Substitutions in a minibinder against L-dopachrome isomerase

The target is L-dopachrome isomerase from a Verrucomicrobiota bacterium, possibly a single domain of the protein.

Target sequence: MPYLLIRTNRQISEAEQSSLLAEASQIVATSLAKPEKYVMVGYEPTSALVFDSKPDPAVFLDLRSIGIPEPARKTIAGALAKCMVERLDVSADRVYLVMTDVPAKHWGQGETTFG

Starting minibinder, 82 residues: GLSPRERRRELREQLAAAQLQLEFARFNIRQLRREKKEHLAEIKSPKHKAKVAAAQSQLIRDNREVKAAIEARILRLERALQ

The target's site takes in the stretch from Thr30 to Tyr38, a patch around Pro69 and Pro71, and the loops bearing Ala104, Lys105 and the terminal Phe114 and Gly115. The binder meets it with two helices. All structures and outcomes here are computed, and none has been checked by experiment. Each mutant is made from and compared with the baseline, the best design so far. Substitutions always refer to the binder.

Flagging F24I with F27Y: predicted binding is probably indistinguishable from the baseline. Both sit on the first helix. Ile24 keeps the phenylalanine's contacts with target Pro69, Pro71 and Ala72 and adds target Leu32 and Ala33, while Tyr27 rests on Pro69 as Phe27 did. This nonpolar patch appears not to need a ring at position 24. The starting design remains the baseline.

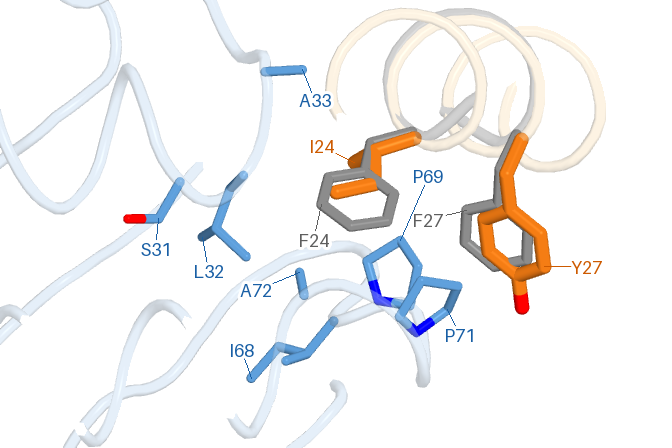
F24I and F27Y near target Leu32, Ala33, Pro69 and Pro71, with old side chains gray, new ones orange and target residues blue. Here and below, any dashes link polar atoms that lie close in one sampled model; the description keeps to bonds found in a majority of the models.

For the binder carrying L32R and D62N, predicted association is strongly disfavored relative to the baseline. Asp62, on the second helix, forms a salt bridge with target Lys37 and a hydrogen bond to target Tyr38. Neutral Asn62 keeps the hydrogen bond but loses Lys37 and target Pro35. Arg32 settles against target Ile66, and binder Asn28 lets go of target Lys34. The missing charge is a plausible cause, though the arginine may contribute.

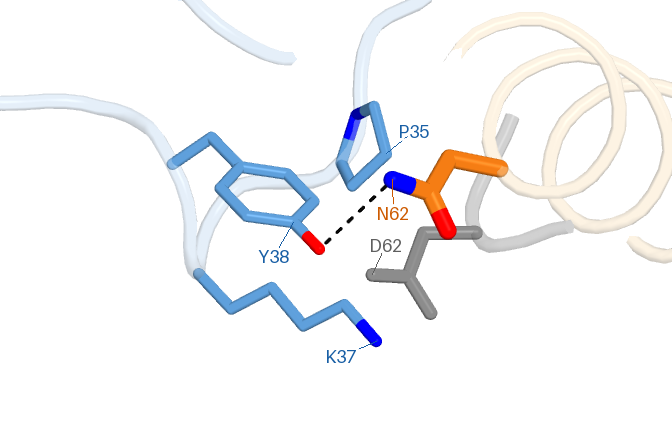
D62N beside target Pro35, Lys37 and Tyr38.

Model output for Q21M with A55L: unaltered binding to the target. Met21 trades the glutamine's hydrogen bond to the backbone of target Thr30 for contact with target Ser31. Leu55, on the second helix, touches target Phe114 just as alanine did, so its extra bulk finds no new partner. Neither is kept.

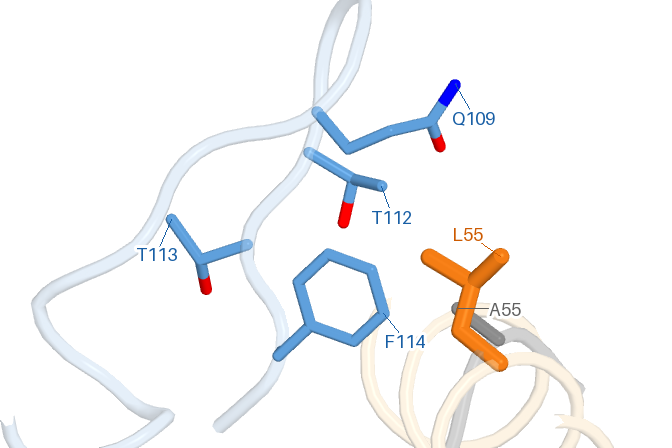
A55L beside target Gln109, Thr112 and Phe114.

Flagging L32I with D62Y: probably looser than the baseline, by prediction. Tyr62 still lies against target Pro35, Lys37 and Tyr38, but both the salt bridge and the hydrogen bond are gone. Ile32 has no steady contact, where leucine only grazed target Ile66. Aromatic bulk seems a poor replacement for a carboxylate beside this lysine.

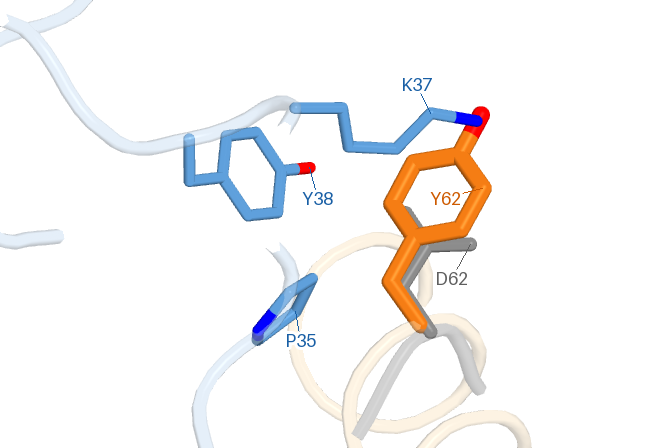
D62Y beside target Pro35, Lys37 and Tyr38.

For the mutant carrying Q21D and V52F, computed association is disfavored. The shorter Asp21 loses the hydrogen bond to target Thr30. Val52 sat against target Gly115, whereas Phe52 only brushes target Thr113 and Phe114. Nearby, the binder's Glu35 loses its bond to target Ala104, and its His39 and Ala55 lose target Lys105 and Phe114, respectively. The ring may be too large to sit beside the target's tail.

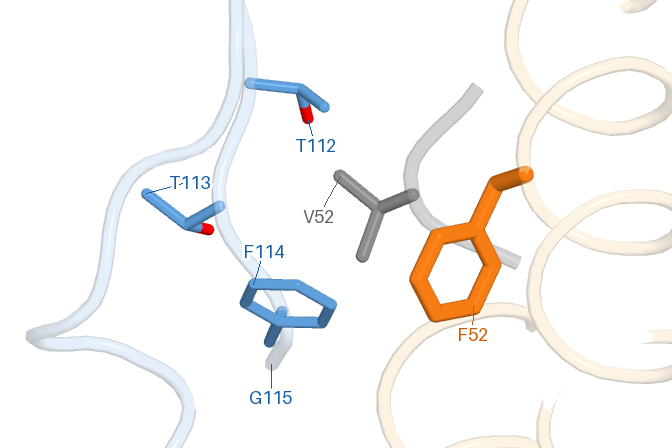
V52F beside target Thr113, Phe114 and Gly115.

Model output for A25E with F27V: impaired binding. Glu25 makes fuller contact with target Ala33 than alanine did, but binder Val66 loses that same residue. Val27 still touches target Pro69. A charge next to a nonpolar methyl group may be unhelpful, or valine may cover the proline less well; this pair cannot separate the two.

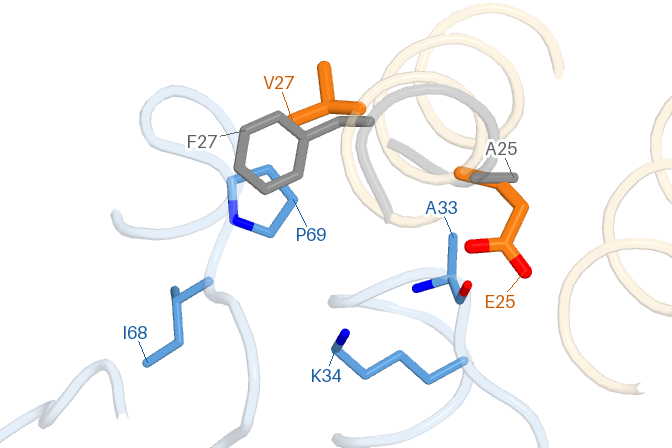
F27V and A25E near target Ala33, Lys34 and Pro69.

Flagging H39N with N63H: predicted to be tighter than the baseline. Asn39, on the first helix, keeps the histidine's contacts with target Lys105 and Gly115. On the second helix, Asn63 touched only target Pro35; His63 also lies against target Lys34 and hydrogen-bonds to it, while binder Asn28 gives up its own bond to that lysine. An imidazole offers both a flat face and a hydrogen-bond acceptor, which may explain the gain, though neither substitution is tested alone. This mutant becomes the baseline.

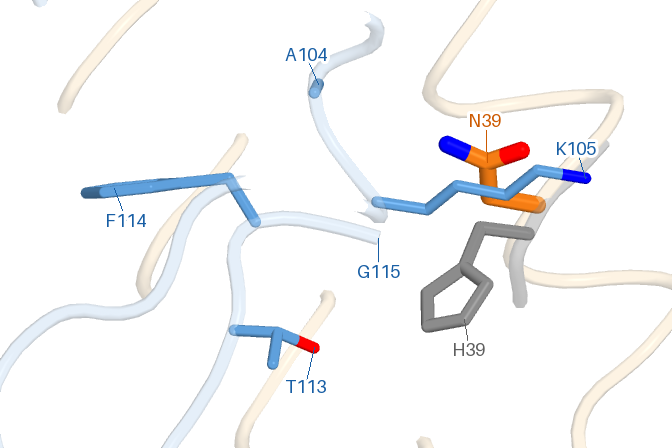
H39N beside target Ala104, Lys105 and Gly115.

For the binder carrying N28Y and E35V, predicted association is disfavored. The amide of Asn28 hydrogen-bonds to the backbone of target Leu32 and Ala33. Tyr28 spreads onto target Gly67 and Pro69 but keeps only the Leu32 bond. Val35 cannot make the glutamate's bond to the backbone of target Ala104, and a salt bridge from binder Glu42 to target Lys105 also goes. The added packing apparently fails to repay these polar losses.

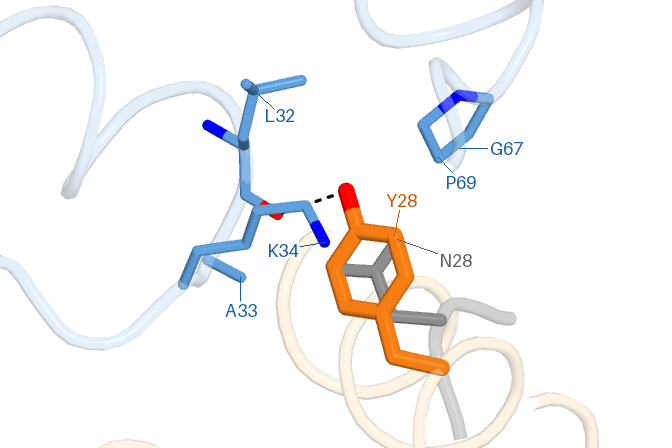
N28Y among target Leu32, Ala33, Lys34, Gly67 and Pro69.

Model output for F27I with A55M: improved binding. Ile27 touches target Pro71 as well as Pro69. Long, flexible Met55 extends beyond target Phe114 to Gln109 and Thr112. Binder Asn28 also regains its bond to target Lys34 and picks up Pro69. Both new side chains cover more of the target, and either could be responsible. Both are carried into the new baseline.

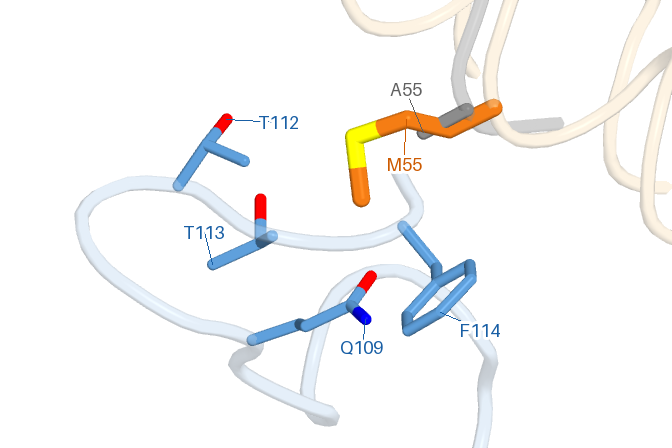
A55M beside target Gln109, Thr112 and Phe114.

Flagging Q58F with V66M: expected to be looser than the baseline. Phe58, like the glutamine before it, hardly reaches the target. Met66 adds target Lys34 to the valine's contacts with Ala33 and Pro35, but binder His63 loses its hold on that lysine and binder Asp62 loses Pro35. The longer side chain may be crowding its neighbors off this loop.

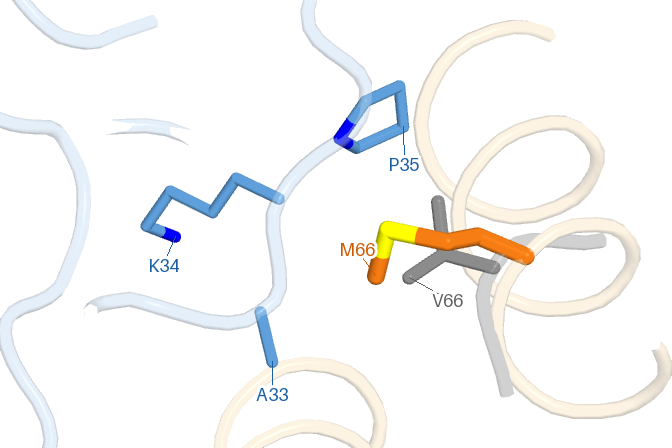
V66M beside target Ala33, Lys34 and Pro35.

For the mutant carrying I27T and D62H, modelled association is disfavored. Smaller, polar Thr27 keeps target Pro69 but loses Pro71, and binder Asn28 loses Pro69 and its bond to target Lys34. His62 preserves the aspartate's packing and its hydrogen bond to target Tyr38, but not the salt bridge to Lys37. This again suggests that the charge matters, although the threonine could share the blame.

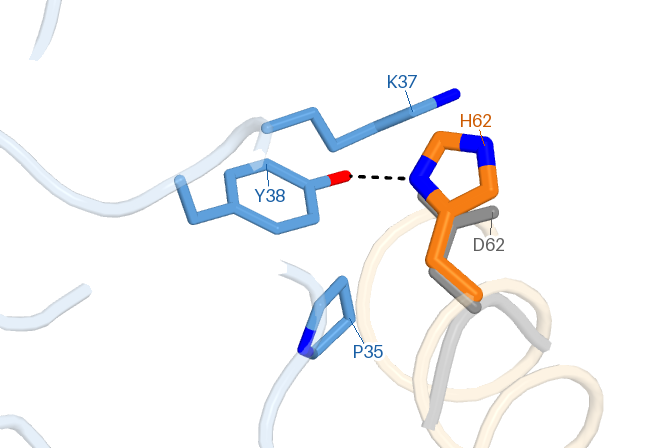
D62H beside target Pro35, Lys37 and Tyr38.

Model output for M55L with L59M: unaltered binding. Leu55 retreats to target Phe114 alone, giving up Gln109 and Thr112, and Met59 lies on target Tyr38 and Phe114 as leucine did. Unless Met59 compensates, the longer reach of Met55 may count for less than its contacts suggest. The baseline stays.

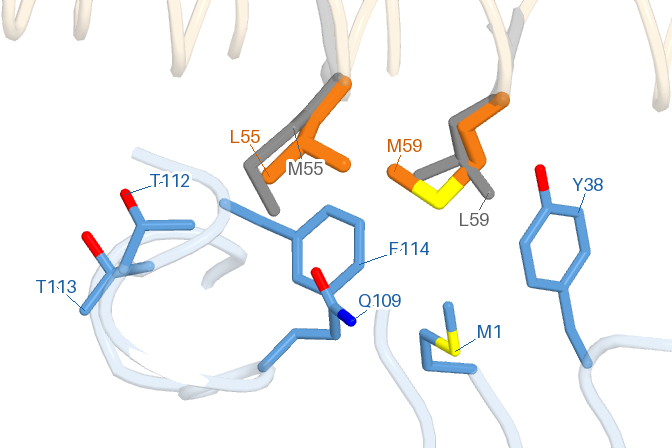
M55L and L59M near target Tyr38, Gln109, Thr112 and Phe114.

Flagging A25V with N28D: probably looser than the baseline in the prediction. Val25 merely grazes target Ala33, as alanine did. Asp28 gains a salt bridge to target Lys34 but loses the bonds to the backbone of target Leu32 and Ala33, and binder His63 parts from the lysine. Aspartate lacks the amide's donor group, so a new charge pair seems a poor trade here.

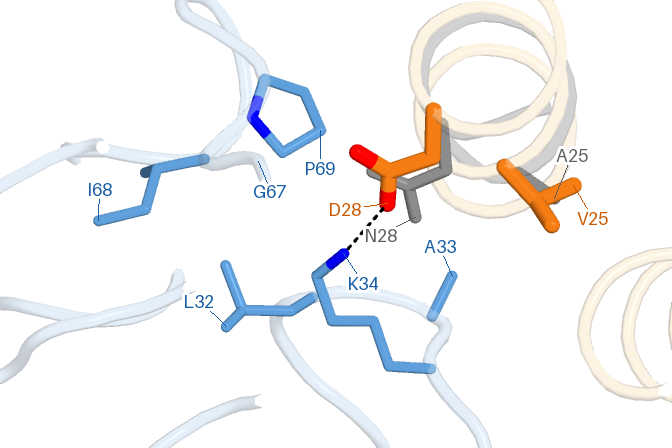
N28D and A25V near target Leu32, Ala33, Lys34 and Pro69.

For the binder carrying Q21Y and N39Y, predicted association is on par with the baseline. Tyr21 leans on target Thr30 in place of the glutamine's hydrogen bond. Tyr39 keeps target Gly115, lies along Ala104 and Lys105, and bonds to the Ala104 backbone. However, binder Glu42 loses its salt bridge to Lys105 and binder Gln56 its packing against target Phe114. Gains and losses may cancel, and neither tyrosine is kept.

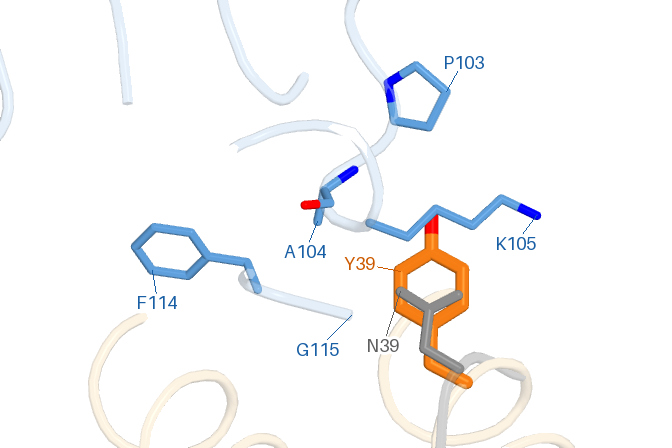
N39Y beside target Ala104, Lys105 and Gly115.

Model output for F24Y with L59H: unaltered binding. Tyr24 keeps the ring's contacts, which in this baseline include target Thr75, and its hydroxyl bonds to Thr75 and the backbone of target Pro71. His59 touches target Tyr38 and Phe114 as leucine did. Binder His63 loses its bond to target Lys34, which may offset the new ones. The baseline is unchanged.

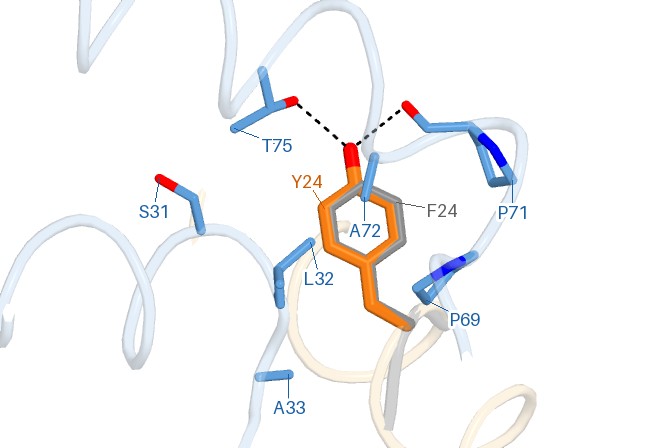
F24Y beside target Pro69, Pro71, Ala72 and Thr75.

Flagging F24Y with L59A: computed binding is probably indistinguishable from the baseline. Tyr24 makes the same bonds again. Ala59 all but leaves target Tyr38 and Phe114, while binder His63 picks up the former and binder Val52 the latter. Neighbors may fill in for the leucine, and position 59 looks tolerant. This pair is also set aside.

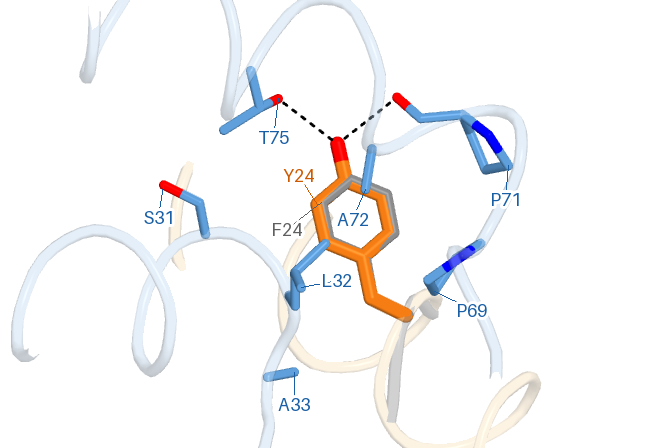
F24Y with target Leu32, Pro69, Pro71 and Thr75.

For the mutant carrying F24V and Q56A, predicted association is favored over the baseline. Val24 gives up target Thr75 but gains target Leu32 and Ala33, and binder Leu20 and Glu23 now touch target Pro71. Ala56 loses the glutamine's bond to the backbone of target Phe114, and binder Asn28 loses target Lys34. A small side chain at 24 may let the first helix sit closer. Yet Ile24 touched the same residues without a gain, so the contacts explain this only partly, and Q56A may contribute. This mutant becomes the baseline.

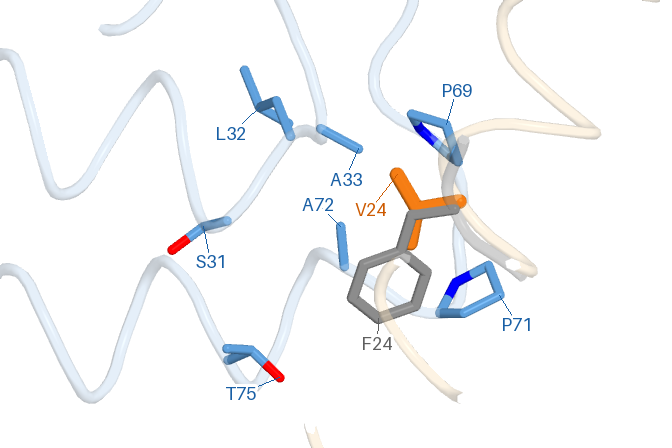
F24V among target Leu32, Ala33, Pro69, Pro71 and Ala72.

Model output for L32Q with E35F: impaired binding. Gln32 remains marginal to the interface. Phe35 lies on target Ile66 and Ala104 but cannot make the glutamate's backbone hydrogen bond. Binder Asn39 gains a bond to target Phe114 while losing Lys105, and binder Val52 loses target Gly115. As with valine, a nonpolar side chain at 35 seems not to replace the polar anchor.

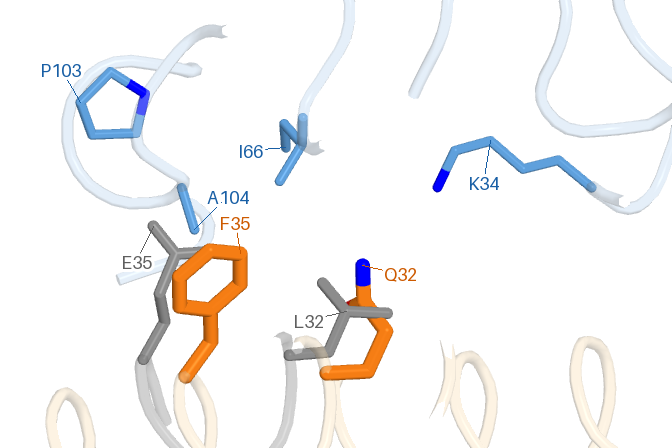
E35F and L32Q near target Lys34, Ile66 and Ala104.

Flagging H63E with V66F: predicted to be looser than the baseline. Despite its complementary charge, Glu63 scarcely meets target Lys34 and loses the histidine's hydrogen bond and packing. Phe66 spreads onto that lysine, and binder Asp62 loses target Pro35. This echoes Met66, suggesting that bulk at 66 displaces neighbors, though the loss of histidine could itself be enough.

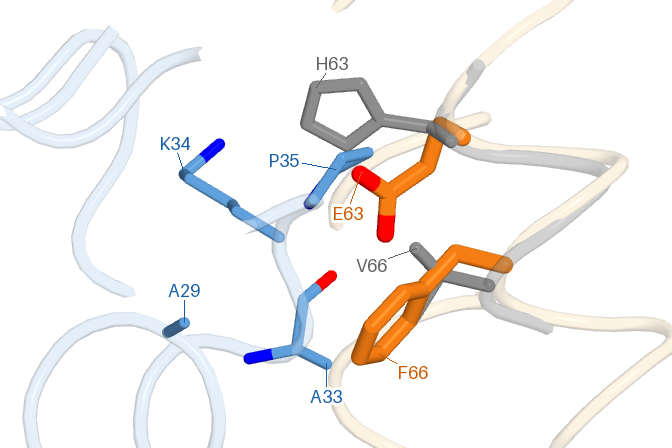
V66F and H63E near target Ala33, Lys34 and Pro35.

The best design overall carries F24V, F27I, H39N, A55M, Q56A and N63H. It has a confidently modelled interface and is predicted to bind far better than the start.

Final sequence: GLSPRERRRELREQLAAAQLQLEVARINIRQLRREKKENLAEIKSPKHKAKVAAMASQLIRDHREVKAAIEARILRLERALQ

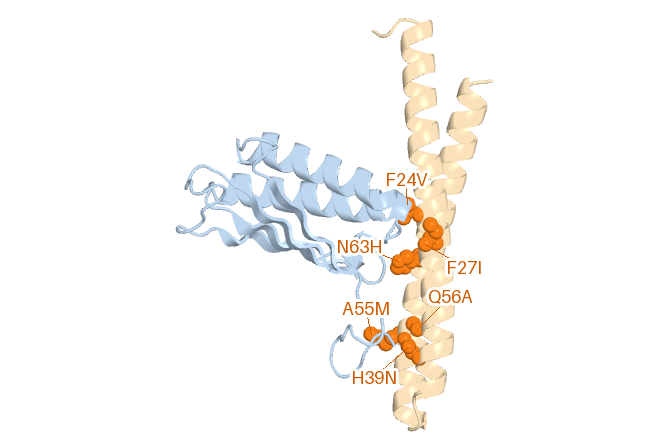
The final complex, target pale blue and binder pale orange, with side chains that differ from the start as orange spheres.

Since substitutions come in pairs, preferences at single positions are inferences. On the binder's first helix, the predictions favor branched aliphatic residues, Val24 and Ile27, over the target's Pro69 and Pro71 patch. They also favor polar anchors to the target's backbone: Asn28 for Leu32 and Ala33, and Glu35 for Ala104. Binder Asn39 and Glu42 meet target Lys105.

On the second helix, they favor Asp62 against target Lys37 and Tyr38, His63 against target Lys34 and Pro35, and compact valines at 52 and 66. Binder Met55 and Leu59 cover target Phe114, though both positions accept alternatives, as do 21 and 39 on the first helix.

The predictions argue against removing the charge at 62, adding bulk at 52 or 66, placing valine or threonine at 27, and trading the backbone hydrogen bonds at 28 or 35 for extra packing or a salt bridge.